A histidine on one helix of bacterial arsenate reductase marked this binding site, with three aromatic side chains of the starting nanobody gathered around it. All structures and outcomes described here were computed, not measured.

Target: MSLTIYHNPRCSKSRKTLEIIQDNGIEPNIIEYLKDPPDAATTEHLAALLGLTVAGLLRKSEADFTEARDLPSLEDNAALARWLKQHPKVLQRPIVVDTDRDLAVMGRPPENVLELLQG

Starting nanobody: DVQLVESGGGLVQAGGSLRLSCAASGFTIGDYYTYWGRQAPGKGREWVSGIRKGSNTTAYASSVKGRFTISRDNAKNTLYLQMNNLKPEDTALYYCARLEREGYLYVAYWGQGTQVTVSS

In silico complex, binder last:
């Protein structure tokens, strides 16, 4: 089992999700996406694994989103993923992926991560 | 029965080209997110390239962008990966996959793969 978590330590749901993983004896690969944002292609693949378009990964209440003057079409996954790399605060979190199975969850609620740990 | 069958792998010199095919049966390939991944010996799986359902929106891992091209032929129900300017680090078992919704999760199903070996 090879878990990766796209983590924000200032987000309570992200912290709780990581806690659940670690309490189950797993040390995930932790990516602090605010410091090391995923590239556009990775973001597109993560959206697909979650059954979403890239628009489905947006935190639409963020100032960077609501005040954006350069926002691409929400239907343009590639352009929006490139935009997200420049505006990582807008990325919904935490995303947890099992790279051995290409199985992903959004840890909202954090207990969604249990779906990865059962199989 | 749902199947994905990869073909077109082989031994090729560095700088060479190969075209991989993934023949789908039991489902319509254009209705699903489909992608190529690869696994080098002793390493984890690496996503290579994907193409979204219903459209021709494509994405590529940075390690292959500009060298590899994914395509889909809906009439033949087949996914392709054109690989140009191959490098020894591209040596891997290449597999195609599709996602299927199962409850709230999207589960990957993949074929057995086709071996690509790039000699220096």

That histidine was target His45, and its partners were binder Tyr33, Tyr35 and Trp47. Numbering is sequential along each chain, not by an antibody convention. Each step made one substitution in the baseline, the best binder up to that point.

## Step 1: Ala59 to lysine

Lysine in place of Ala59 enlarged a CDR2 residue that rested against target Glu44. Predicted binding deteriorated sharply, and no reliable pose emerged. Although lysine can pair with glutamate, there may have been too little room for it.

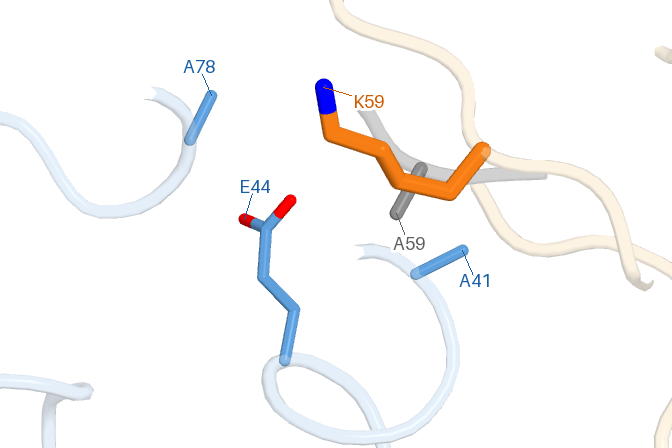
Lysine (orange) in place of Ala59 (gray), with target Ala41, Glu44 and Ala78 in blue. Throughout, dashed lines are the polar contacts of just the one model drawn; the text goes by what most predictions agree on, which may be fewer bonds.

## Step 2: Leu105 to isoleucine

Isoleucine in place of Leu105 reshaped a CDR3 contact with target Leu103 and Glu115. The substitution was predicted to be strongly affinity-lowering. The binder's placement became uncertain, perhaps because branching nearer the backbone fitted the loop poorly.

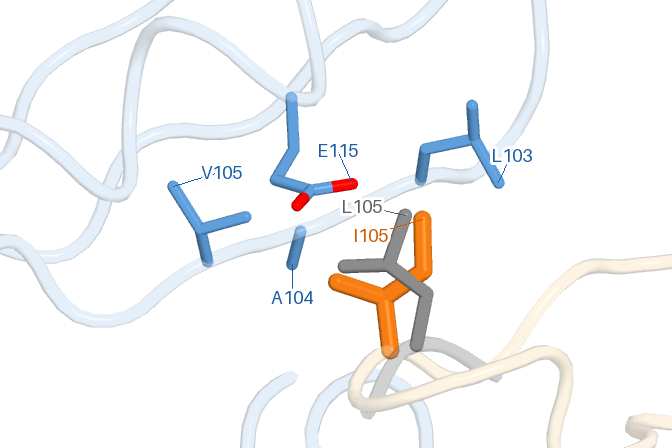
Isoleucine in place of Leu105, with target Leu103, Val105 and Glu115.

## Step 3: Arg52 to tyrosine

Tyrosine went in place of Arg52, a CDR2 residue that hydrogen-bonded to the backbone of target Glu44 and Leu52 and lay against Ala48 and Asn77. The variant was expected to bind far more loosely. It had no dependable pose, and a rigid ring probably could not reproduce arginine's two backbone bonds.

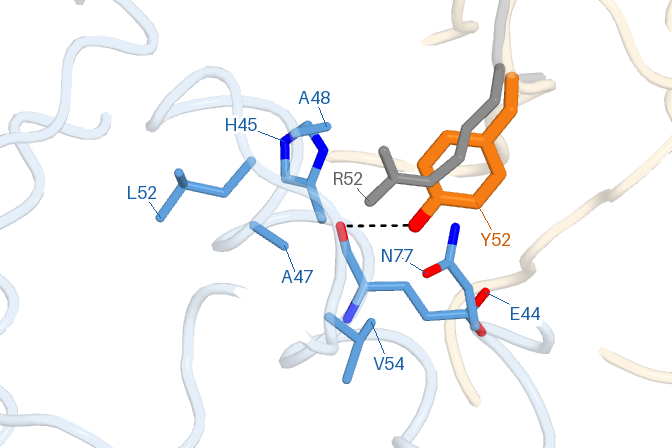
Tyrosine in place of Arg52, with target Glu44, Ala48, Leu52 and Asn77.

## Step 4: Leu105 to tryptophan

Tryptophan in place of Leu105 added bulk where leucine met target Leu103 and Glu115. Predicted affinity trailed the baseline's, and the new contacts were uncertain. Together with the isoleucine result, this suggested that shape mattered beyond hydrophobicity.

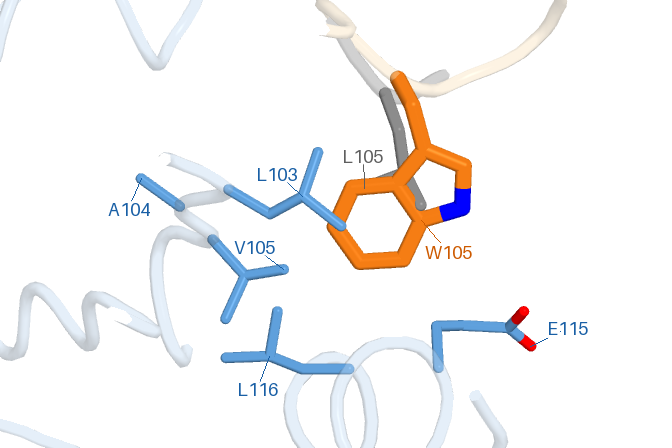
Tryptophan in place of Leu105, with target Leu103, Glu115 and Leu116.

## Step 5: Leu99 to valine

Valine in place of Leu99 shortened a CDR3 side chain touching target Leu49. The modelled grip was much worse, with no trustworthy arrangement of the complex. Valine may have been too short to maintain the hydrophobic contact.

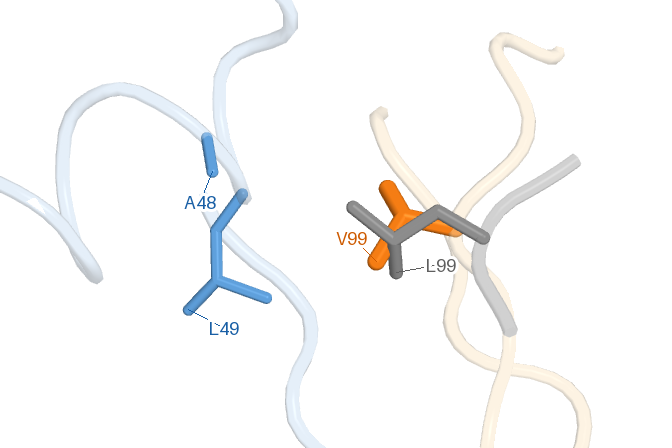
Valine in place of Leu99, with target Ala48 and Leu49.

## Step 6: Tyr35 to methionine

Methionine went in place of Tyr35, which in CDR1 leaned on target His45 and hydrogen-bonded to Asp102. Computed binding deteriorated greatly, and the binder could not be placed reliably. Methionine presumably replaced neither the flat ring nor its hydroxyl.

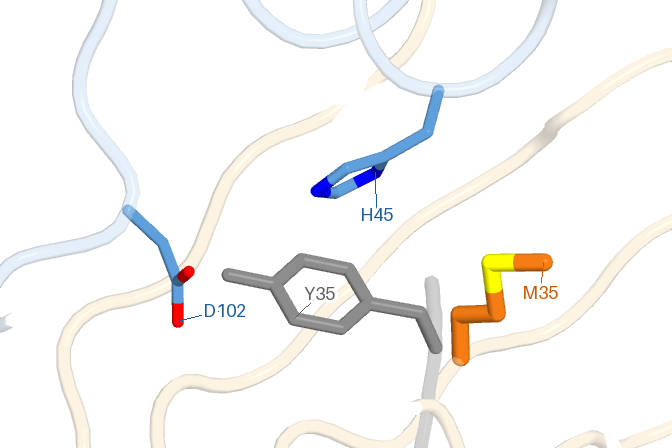
Methionine in place of Tyr35, with target His45 and Asp102.

## Step 7: Ala108 to proline

Proline in place of Ala108 changed a CDR3 residue that only grazed target Arg101 and Asp102. The variant was predicted to be affinity-enhancing and became the baseline. Proline sat against target Asp102, and its ring may also have steadied the loop.

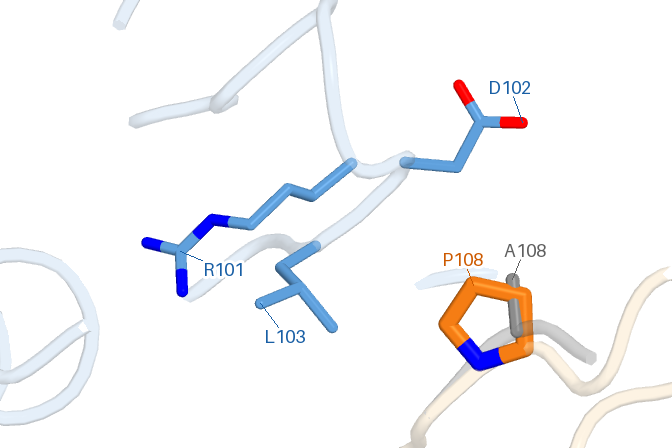
Proline in place of Ala108, with target Arg101, Asp102 and Leu103.

## Step 8: Tyr33 to glutamine

Glutamine went in place of Tyr33, a CDR1 residue that contacted target His45 and Ala48 and hydrogen-bonded to the histidine. Much looser binding was predicted. Glutamine kept only the Ala48 contact, so losing His45 was the likely cost.

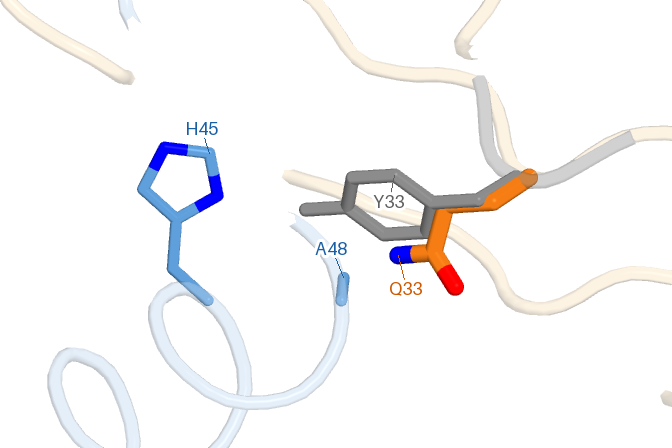
Glutamine in place of Tyr33, with target His45 and Ala48.

## Step 9: Tyr33 to phenylalanine

Phenylalanine in place of Tyr33 kept the ring that met target His45 and Ala48, without its hydroxyl. Computed affinity fell far below the baseline's. No convincing pose remained, suggesting that the hydrogen bond to His45 mattered.

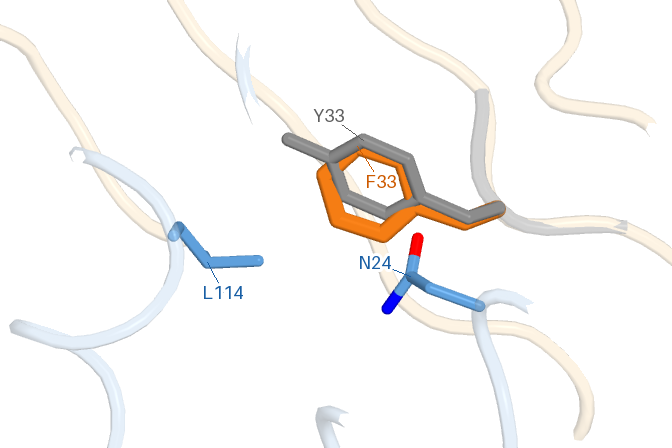
Phenylalanine in place of Tyr33, with the old binder laid onto the new pose and target Asn24 and Leu114 drawn.

## Step 10: Arg52 to asparagine

Asparagine in place of Arg52 offered a shorter polar group where arginine reached the backbone of target Glu44 and Leu52. The predicted grip was worse. Asparagine merely brushed target Asn77, probably for lack of reach, and a new contact between binder Leu99 and target Ala48 did not compensate.

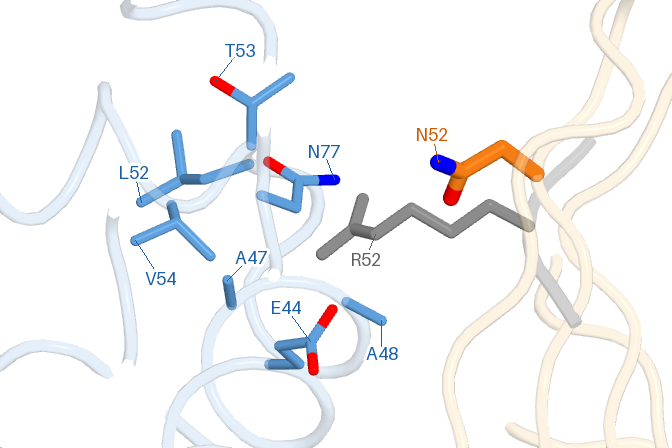
Asparagine in place of Arg52, with target Glu44, Ala48, Leu52 and Asn77.

## Step 11: Tyr104 to serine

Serine went in place of Tyr104, a CDR3 residue that lay against target Val105 and Asn112 and hydrogen-bonded to the latter. Predicted binding improved, and serine joined Pro108 in the baseline. It hydrogen-bonded to target Glu115 instead, suggesting that a compact donor paired with a carboxylate was worth more than the ring's contacts.

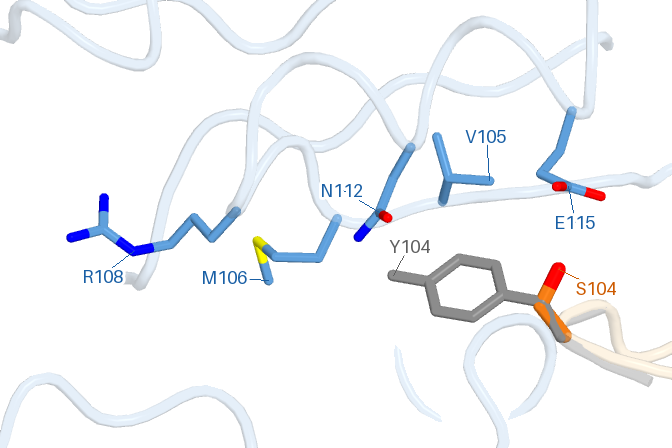
Serine in place of Tyr104, with target Val105, Asn112 and Glu115.

## Step 12: Arg52 to lysine

Lysine in place of Arg52 kept the positive charge of the residue bonded to the target backbone at Glu44 and Leu52. It was computed to be strongly affinity-lowering. Lysine only skimmed target Asn77, and binder Tyr33 lost its packing against target His45. Charge alone apparently could not replace arginine's broad fan of hydrogen-bond donors.

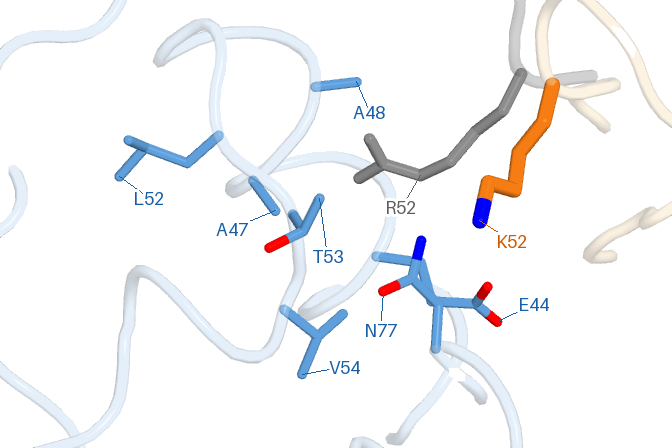
Lysine in place of Arg52, with target Glu44, Ala48, Leu52 and Asn77.

## Step 13: Tyr106 to valine

Valine in place of Tyr106 shrank a CDR3 residue resting on target Leu50 and Gly51. The variant was expected to bind about as before, and the baseline kept tyrosine. Valine lightly touched target Ala48 through Gly51, Asp102 and Leu103, while binder Leu99 gained a contact with target Ala48 and binder Arg52 lost its own. These shifts may have cancelled out.

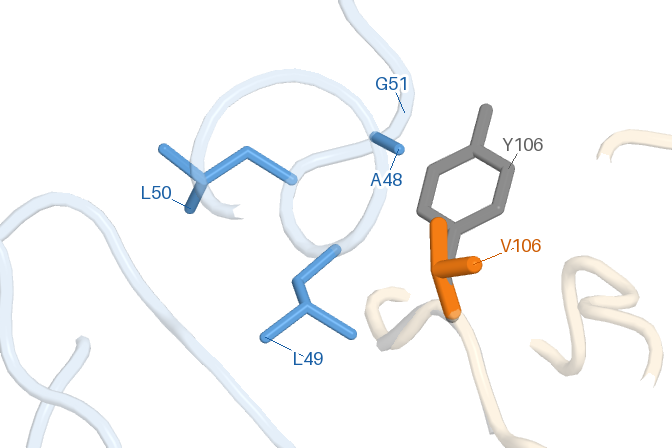
Valine in place of Tyr106, with target Ala48, Leu49, Leu50 and Gly51.

## Step 14: Tyr33 to glycine

Glycine in place of Tyr33 removed the side chain engaging target His45 and Ala48. Predicted affinity trailed the baseline's by a wide margin. The pose was unreliable, plausibly because both packing and hydrogen bonding were gone.

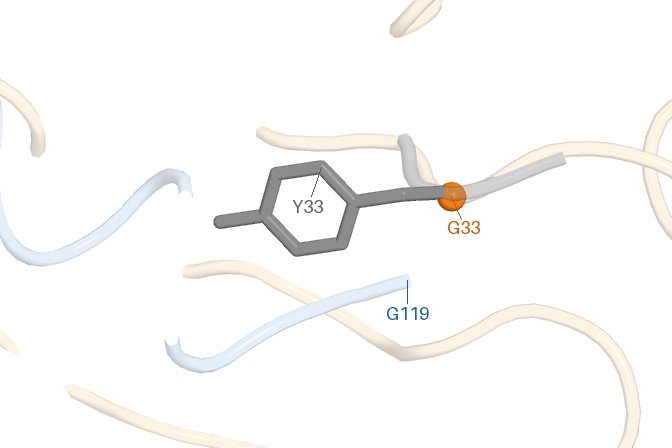
Glycine in place of Tyr33, with the old binder laid onto the new pose and target Gly119 drawn.

## Step 15: Tyr35 to glycine

Glycine went in place of Tyr35, which now lay against both target His45 and Asp102 and still hydrogen-bonded to the aspartate. The modelled grip was far worse. No clear docking arrangement emerged, and glycine probably left a gap beside the histidine.

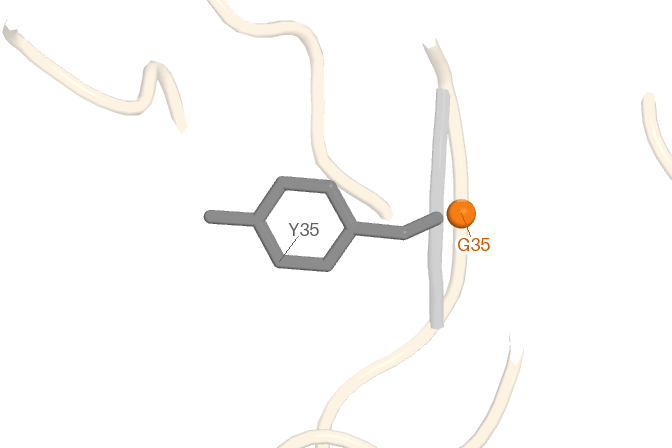
Glycine in place of Tyr35, with the old binder laid onto the new pose and no target residue close enough to draw.

## Step 16: Tyr35 to arginine

Arginine in place of Tyr35 put a positive charge where tyrosine met target His45 and Asp102. Predicted binding deteriorated steeply, leaving the pose in doubt. Arginine can pair with aspartate, but like methionine and glycine it apparently lacked tyrosine's fit.

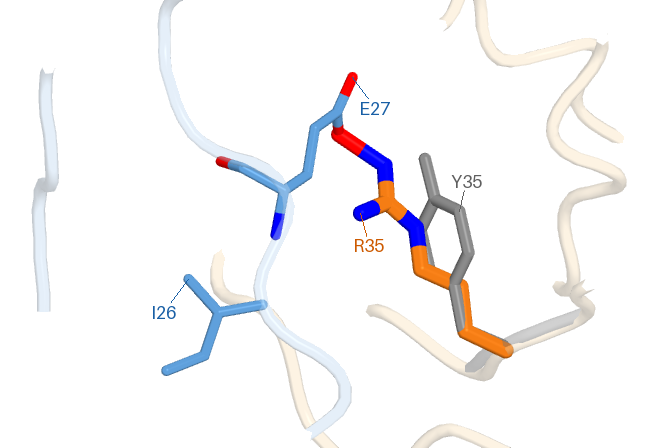
Arginine in place of Tyr35, with the old binder laid onto the new pose and target Ile26 and Glu27 drawn.

## Step 17: Thr57 to serine

Serine in place of Thr57 trimmed a methyl group from a CDR2 residue that grazed target Glu44 and Asn77. The variant was predicted to be affinity-enhancing and became the baseline. Serine kept only a faint contact with Asn77, which did not explain the gain.

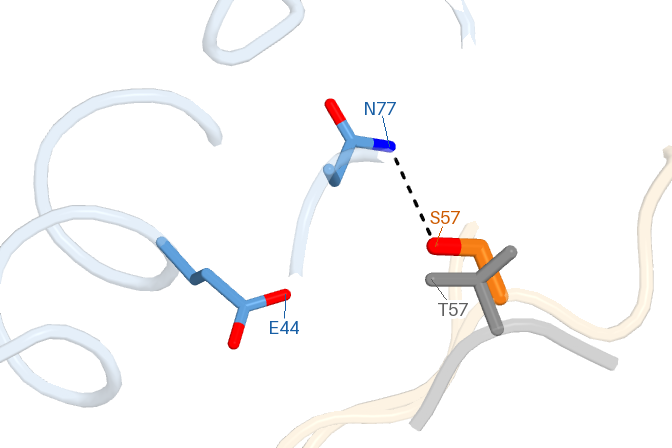
Serine in place of Thr57, with target Glu44 and Asn77.

## The resulting design

The best design carried Ser57, Ser104 and Pro108. It was predicted to bind far better than the starting nanobody, although confidence in its modelled interface was moderate.

Final nanobody: DVQLVESGGGLVQAGGSLRLSCAASGFTIGDYYTYWGRQAPGKGREWVSGIRKGSNSTAYASSVKGRFTISRDNAKNTLYLQMNNLKPEDTALYYCARLEREGSLYVPYWGQGTQVTVSS

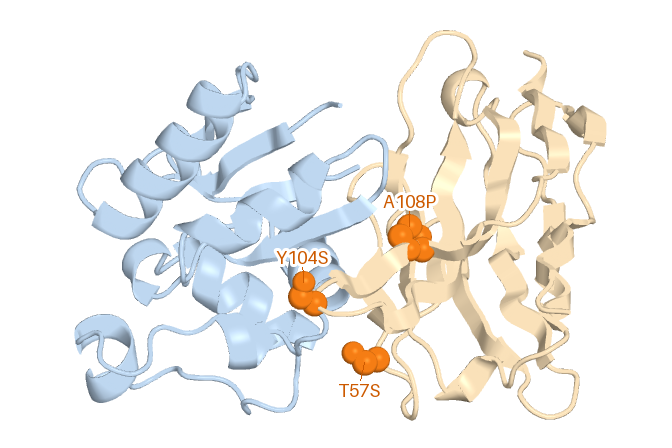
The final complex, with the target pale blue, the binder pale orange and the side chains that differ from the start as orange spheres.

The predictions favored a binder that surrounded target His45 with aromatic side chains able to hydrogen-bond. Binder Tyr33 and the untested Trp47 bonded to the histidine, while Tyr35 lay against it and bonded to target Asp102. They also favored arginine at binder position 52 to reach the target backbone, leucines at 99 and 105 for packing, and alanine over lysine at 59.

The predicted gains came from compact residues: serine at 104 bonding to target Glu115, proline at 108 against target Asp102, and serine at 57. Binder position 106 tolerated either tyrosine or valine. The predictions argued against removing Tyr33 or Tyr35, adding a positive charge simply because a target acid lay nearby, and trusting look-alikes such as phenylalanine at 33, lysine at 52, valine at 99 or isoleucine at 105.